Antibody Fv variants against an Actinomycetes flagellar biosynthesis protein

The target is a flagellar biosynthesis protein from Actinomycetes.

Target sequence: MTLHALRADALSSTTDGFALRLSLPWIRSLPVASLSGPVVRIDGAPSGPLLVQIGDRSIPSEALVHEREWWFVQDRVVLRGRRPVAPGAHEVTVVFELVVPYLQSGPDGPLRLPFTASRTLVTDAPTAVATVSRDVA

Starting Fv: VH: QITLKESGPTLVKPTQTLTLTCTFSGFSVDDIWVEVSWIRQPPGKALEWLASIFAGDQKLNNPSLKSRLTVTKDTSKNQVVLTMTNMDPVDTATYYCARTSVAITMDGVSFVWGQGTLVTVSS VL: DIQMTQSPSSLSTSVGDRVTITCRASQGVHYDLAWYQQKPGKAPKLLIYAAYRLQSGVASRFSGSGSGTDFTFTISSLQPEDVATYFCQQQVNVPLTFGQGTKLEIK

Predicted complex (target, then binder):
């Protein structure tokens, strides 16, 4: 199964590393706090610790649980890492969980679902079509 | 090819318990990406969602019907069972089971309904 | 519960016409709205999910738009096979409620 989690323009270079825009591969919008434990590999190498860009703030991915913003079904969460990426094509893998707050796995907690998406992405690829998609802020 | 088929009684008397079975082909009811739902449609009226069941027996129920509904999964038979107690003539409807892939893939979503079964509740 | 109100309840128009159906939610549902087509005696068929995303295998004359509480479903050029009842469903909160439906007929 190939998840729709990484659009062709998901990978971009930044001054201090990279940004990866993660699309929500769930049929319903979720709180951004639903994103748990994201890990990114680029060309097989781990990217190191991730920050999440929310508006003007960059926060550790572990702190997402405290955020009140929504990840709308058409929008993307911006993951940031410090590993520089060269121009051209890269093999990108992202692993994460979604906590689905309206599903209970037992009396004490909601359902947690694992996701893995891999795709060859070109750094700074242009957006091919018009979209209403925004970065989560 | 994914198919769903509802089976059970077509006539039920008031106060009796309805049991409907949804039997699946072409996928496993244990797939973690699958939501199985029961939805009903009274003649000439809107669809009403009743319940959903997910992987690990996670369940959602329509709160207005929660005391009357039980949804269970039988993985060995690849089936989901709806039980609804204390049937009333207002519960007369076509009952559907439906399967939704809850993850969005490069092929979009998967959404398949059974053909439905009419259940009439009358004396 | 989030109530879904469709307008109009029925519509009669000609082949080739543009058809517009609206759906209003009693509370914000963001983009978590689906549109279904149901022909007589058949199970519903998903056309649009996430307010605007066309389901695979669905003709491009169908489209959806809107967010929050106000949503629009459009058939750009009505075809004879589009005679059906159309309804929306919000997918953000339990119970996952449906609109009352819009019956579409050809004059």
């Amino acid at each position: 199964m190939t998840l729709h989690a990484l659009r062709a323009d998901a990978l971009s270079s930044t001054t201090d590393g990279f940004a990866l825009r993660l699309s929500l591969p769930w049929i319903r919008s979720l709180p951004v706090a639903s994103l748990s434990g994201p890990v990114v590999r680029i060309d097989g190498a781990p990217s190191g610790p991730l920050l999440v860009q929310i508006g003007d703030r960059s926060i550790p991915s572990e702190a997402l649980v405290h955020e009140r913003e929504w990840w709308f079904v058409q929008d993307r969460v911006v993951l940031r890492g410090r590993r520089p990426v060269a121009p051209g094509a890269h093999e990108v893998t992202v692993v994460f969980e979604l906590v689905v707050p309206y599903l209970q796995s037992g009396p004490d907690g909601p359902l947690r679902l694992p996701f893995t998406a891999s795709r060859t992405l070109v750094t700074d690829a242009p957006t091919a079509v018009a979209t209403v998609s925004r970065d989560v802020a | 090819q994914i198919t769903l088929k509802e089976s059970g009684p077509t006539l039920v008397k008031p106060t009796q318990t309805l049991t409907l079975t949804c039997t699946f082909s072409g996928f496993s009811v244990d797939d973690i990406w699958v939501e199985v739902s029961w939805i009903r449609q009274p003649p000439g009226k809107a669809l009403e969602w009743l319940a959903s069941i997910f992987a690990g027996d996670q369940k959602l129920n329509n709160p207005s019907l929660k005391s009357r509904l039980t949804v269970t999964k039988d993985t060995s038979k690849n089936q989901v069972v709806l039980t609804m107690t204390n049937m009333d003539p207002v519960d007369t409807a076509t009952y559907y089971c439906a399967r939704t892939s809850v993850a969005i893939t490069m092929d979009g979503v998967s959404f398949v309904w059974g053909q439905g079964t009419l259940v009439t509740v009358s004396s | 519960d989030i109530q879904m109100t469709q307008s109009p309840s029925s519509l009669s128009t000609s082949v080739g016409d543009r058809v517009t159906i609206t759906c209003r939610a009693s509370q914000g549902v963001h983009y978590d709205l689906a549109w279904y087509q149901q022909k007589p005696g058949k199970a519903p068929k998903l056309l649009i999910y996430a307010a605007y995303r066309l389901q695979s295998g669905v003709a491009s004359r169908f489209s959806g738009s809107g967010s929050g509480t106000d949503f629009t479903f459009t058939i750009s050029s009505l075809q004879p096979e589009d005679v059906a009842t159309y309804f929306c469903q919000q997918q953000v909160n339990v119970p996952l409620t449906f609109g009352q439906g819009t019956k579409l007929e050809i004059k």

Nothing here is measured in a lab: every structure and every effect is a computed prediction.

The first design is H:V102Y + L:Q91D (H: and L: mark the antibody's heavy and light chains, target residues have no prefix, and each chain is numbered sequentially). In the starting baseline, H:V102 in CDR-H3 rests against W26 and shares a backbone hydrogen bond with I27, while L:Q91 in CDR-L3 contacts R28 and hydrogen bonds to it through its own backbone. After these mutations, the binder is predicted to lose affinity. The model cannot place it reliably, so there are no contacts to explain the loss.

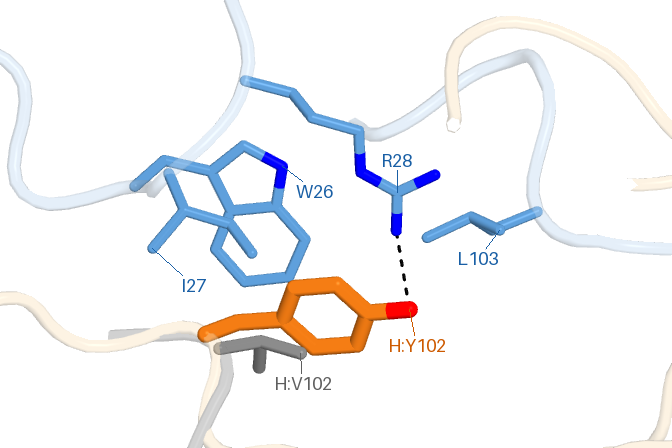
H:V102Y is shown with the old side chain in gray, the new one in orange, and target W26, I27, R28 and L103 in blue. Throughout, dashed lines are the polar contacts of just the one model drawn; the text counts only contacts that most of the models share.

Next is L:V94F, at a CDR-L3 position where valine has no consistent contact with the target. Introduced into the baseline, it produces a large gain in predicted binding. The phenylalanine lies against R28 and Y102, while H:L60 gives up its contact with Y102. The ring probably fills space that valine cannot reach, and aromatics pair well with both arginine and tyrosine. This becomes the baseline.

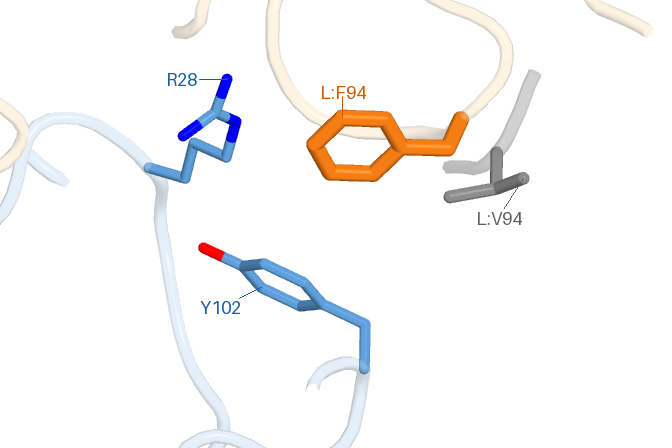
L:V94F is shown with target R28 and Y102.

L:D32E + L:L96E changes a CDR-L1 aspartate that contacts R28 and hydrogen bonds to the side chain and backbone of S29, along with a CDR-L3 leucine that only grazes R28. According to the structural model, the pair sharply decreases binding, so it is dropped. L:E32 keeps the S29 bonds and L:E96 forms a salt bridge with R28, but the bond from the L:Q91 backbone to R28 disappears. Since R28 already pairs with H:E35, burying another acid may cost more than it returns, though the longer side chain at L:32 could also be responsible.

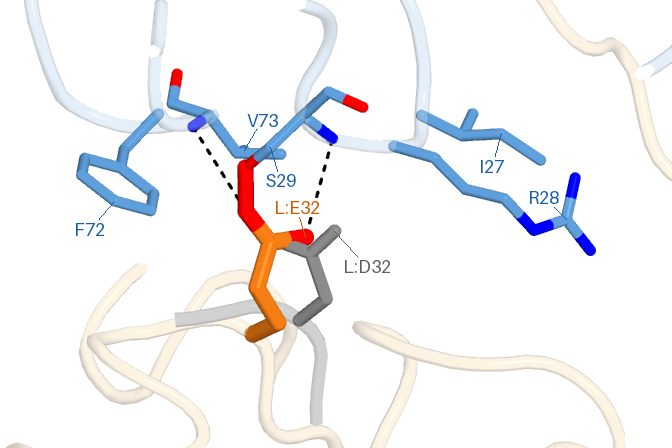
L:D32E is shown with target R28, S29, F72 and V73.

In H:W33Y + L:V92L, the original CDR-H1 tryptophan sits against M1, L3 and F115, and the CDR-L3 valine just brushes S29. With both mutations, the binder is expected to gain affinity, and both are carried forward. H:Y33 contacts M1, L113 and F115 and hydrogen bonds to the P114 backbone, H:Q58 gains bonds to S105, and L:L92 remains marginal. The new tyrosine bond is a plausible contributor, but neither mutation is tested alone.

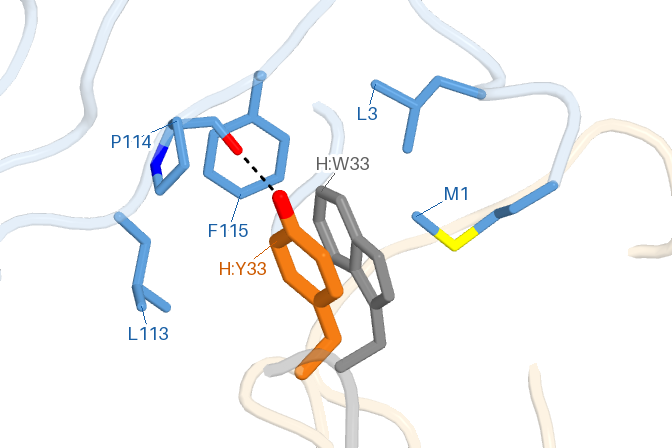
H:W33Y is shown with target M1, L3, L113, P114 and F115.

H:T105A + L:H30F replaces a CDR-H3 threonine touching M1 and a CDR-L1 histidine touching F72. Added to the baseline, the pair produces no net change in modelled binding and is not kept. Alanine still reaches M1, and phenylalanine spreads across S29, W70 and F72, while H:Y33 loses M1. These shifts may cancel, or may each matter little.

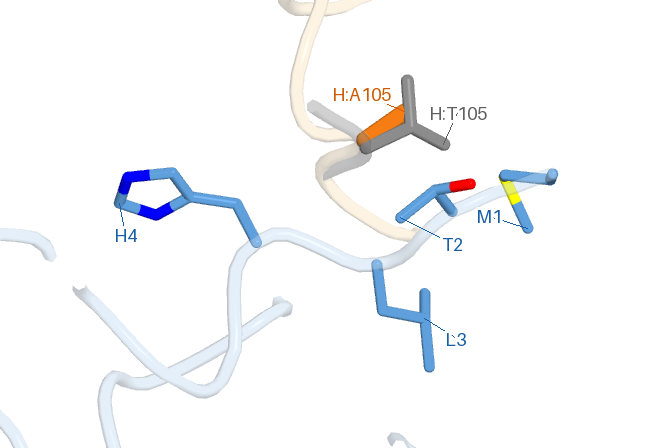
H:T105A is shown with target M1, T2, L3 and H4.

H:V102N returns to the valine that lies against W26 and I27 and pairs with the I27 backbone. The model has it leaving binding essentially unaffected, so valine stays. Asparagine preserves those contacts, although H:Q58 loses its S105 bonds. A compact residue that maintains the backbone pairing may be enough here. The earlier tyrosine could have been too bulky, but it came with a second mutation.

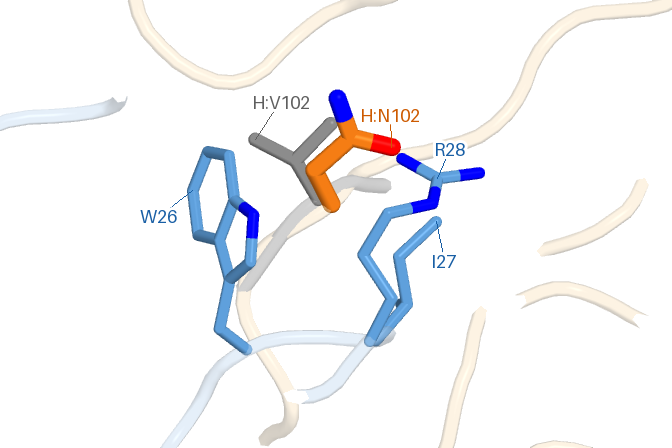
H:V102N is shown with target W26, I27 and R28.

H:V109L + L:Y52T alters a CDR-H3 valine with no stable target contact and a CDR-L2 tyrosine resting on Q74 and V132. After this change, predicted affinity rises, making it the new baseline. H:L109 reaches I27, and L:T52 trades the ring's packing for a hydrogen bond to Q74. Better cover for the hydrophobic I27, a polar partner for Q74, or both could account for the gain.

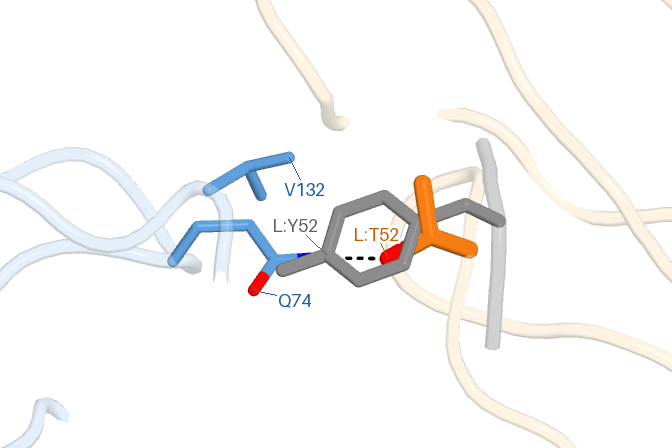
L:Y52T is shown with target Q74 and V132.

H:M106E changes a CDR-H3 methionine that lies along T2, L3 and H4 and pairs with the T2 backbone. Placed in the baseline, it makes no real difference to computed binding and is left out. Glutamate loses L3 but retains the other contacts and the backbone bond, which suggests that the main chain matters more here than the side chain.

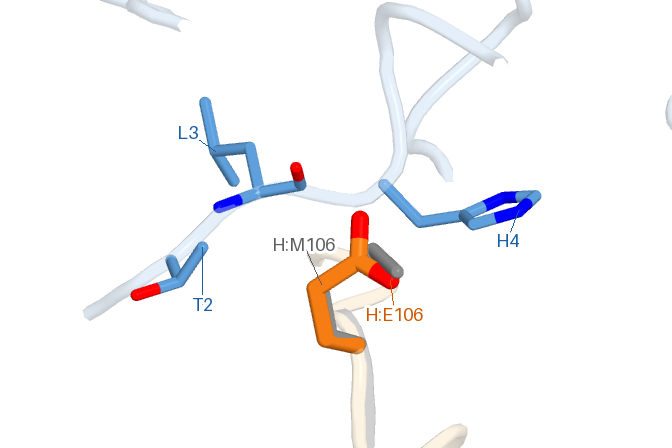
H:M106E is shown with target T2, L3 and H4.

H:T100F replaces a CDR-H3 threonine that touches I27. According to the model, binding stays about level, and the baseline stands. The phenylalanine finds no lasting contact, but H:F111 now meets I27, perhaps compensating.

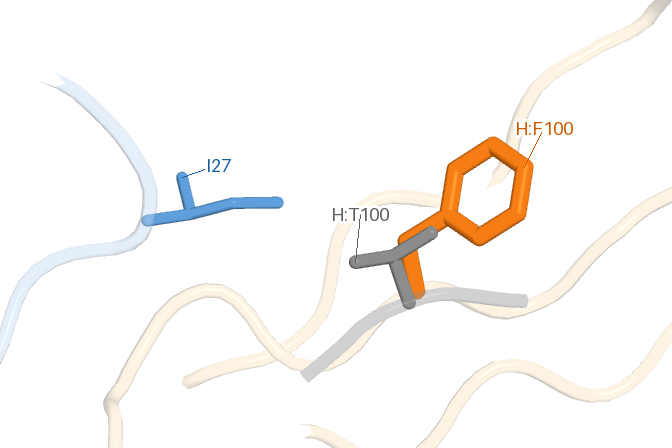
H:T100F is shown with target I27.

H:A103V enlarges a CDR-H3 alanine that only skims M1, L3, P25 and F115. The resulting binder is predicted to match the baseline in affinity, so alanine is retained. Valine packs against M1, L3, W26 and F115, and the contacts do not explain why this brings no benefit.

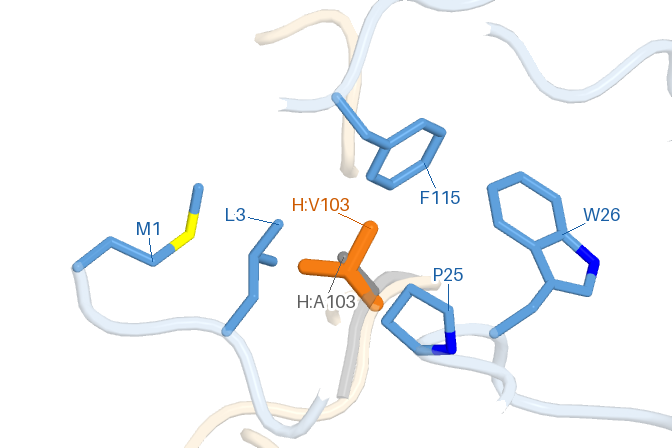
H:A103V is shown with target M1, L3, P25, W26 and F115.

L:F94A + L:L96K changes the ring lying against R28 and Y102 and the leucine at the edge of R28. Together they produce a loss in predicted binding and are discarded. Neither new residue holds a target contact, and the backbone bond to R28 shifts from L:Q91 to L:L92. The loss fits the earlier benefit of L:F94, though lysine near an arginine may add repulsion.

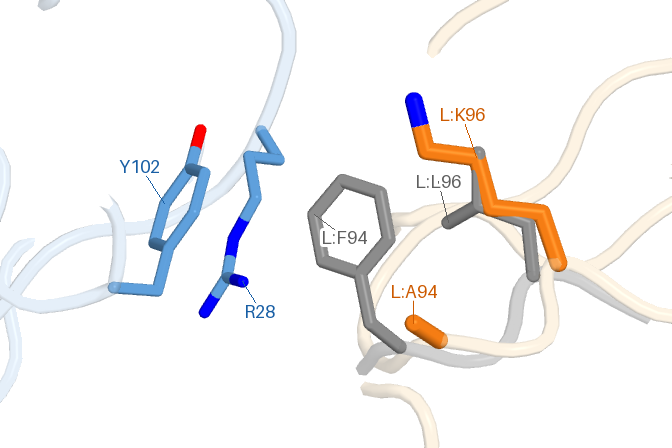
L:F94A + L:L96K is shown with target R28 and Y102.

In H:I32L + L:D32Y, the original CDR-H1 isoleucine touches L113, while the aspartate contacts R28 and V73 and hydrogen bonds to S29. The model indicates a steep decrease in binding, so the baseline is unchanged. H:L32 hardly reaches L113. L:Y32 adds contact with F72 and bonds to the S29 and V73 backbones, but the S29 side-chain bond is gone, as is the bond from L:T52 to Q74. Both designs that enlarge L:D32 fare much worse, suggesting a site sized for aspartate, although neither isolates it.

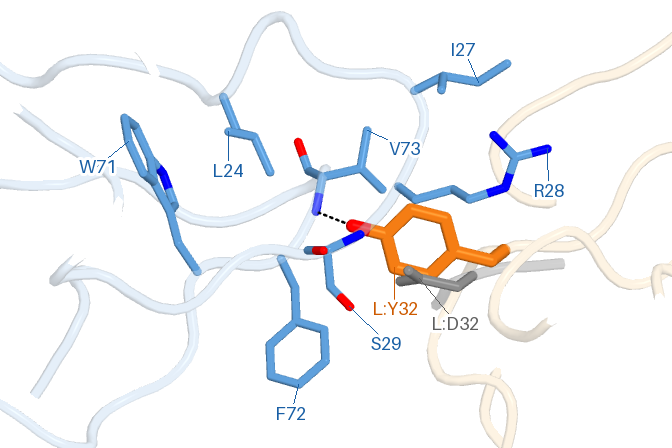
L:D32Y is shown with target R28, S29, F72 and V73.

L:Y31K + L:L96W replaces a CDR-L1 tyrosine resting on Q74 and V132 and, again, the leucine beside R28. After these mutations, affinity is expected to fall, and neither is kept. Lysine bonds to the V132 backbone and tryptophan packs against R28 and Y102, but the bonds from L:R53 to Q74 and from L:Q91 to R28 vanish. That L:Q91 bond is lost with glutamate, lysine and tryptophan alike at L:96, so leucine may help preserve the geometry around R28.

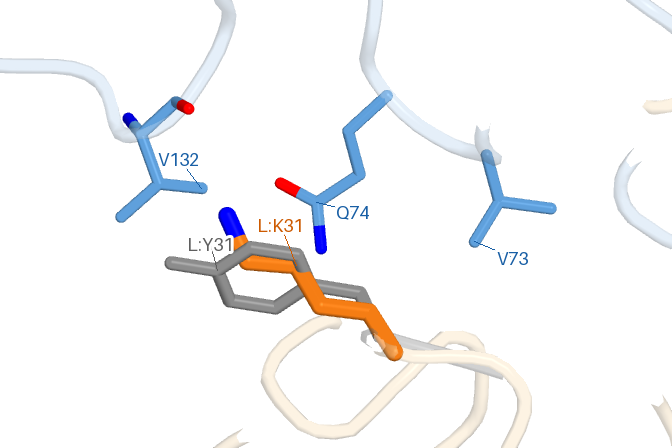
L:Y31K is shown with target V73, Q74 and V132.

H:I32V + L:Y31H revisits the isoleucine on L113 and the tyrosine on Q74 and V132. Introduced into the baseline, the pair yields no net change in predicted binding and is not adopted. Both new residues keep the same partners, probably because they retain a branched hydrophobe and a flat ring.

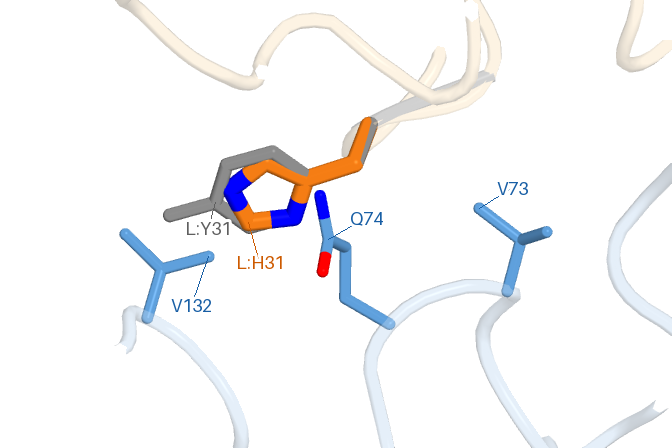
L:Y31H is shown with target V73, Q74 and V132.

The best design overall carries H:W33Y + H:V109L + L:Y52T + L:V92L + L:V94F. It has a confidently modelled interface and is predicted to bind far better than the start.

Its sequence: VH: QITLKESGPTLVKPTQTLTLTCTFSGFSVDDIYVEVSWIRQPPGKALEWLASIFAGDQKLNNPSLKSRLTVTKDTSKNQVVLTMTNMDPVDTATYYCARTSVAITMDGLSFVWGQGTLVTVSS VL: DIQMTQSPSSLSTSVGDRVTITCRASQGVHYDLAWYQQKPGKAPKLLIYAATRLQSGVASRFSGSGSGTDFTFTISSLQPEDVATYFCQQQLNFPLTFGQGTKLEIK

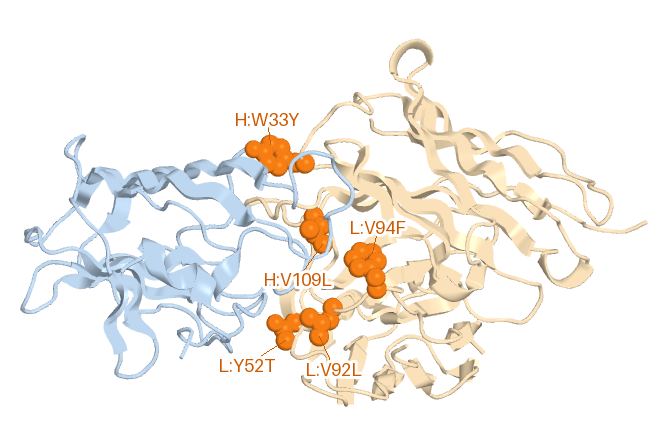
The whole final complex is shown with the target in pale blue, the binder in pale orange, and side chains that differ from the start as orange spheres.

For this target, the predictions favor a carefully fitted site around R28 and S29: an aromatic ring at L:94, a salt bridge from H:E35, a short aspartate at L:32 and the backbone bond from L:Q91. Of these, only L:F94 is supported by a single mutation. CDR-H3 supplies backbone bonds to T2, H4, P25 and I27 through H:102, H:104 and H:106, and several of its side chains can change with little effect. Paired mutations favor tyrosine at H:33 near P114 together with leucine at L:92, and leucine at H:109 against I27 together with a small hydrogen-bonding residue at L:52 facing Q74.

The predictions argue against removing the L:94 ring, enlarging L:D32, putting a charged or bulky residue at L:96, or combining H:V102Y with L:Q91D, though all those losses come from pairs. Extra contacts alone do not reliably improve predicted binding, particularly when existing hydrogen bonds around R28 and S29 are lost.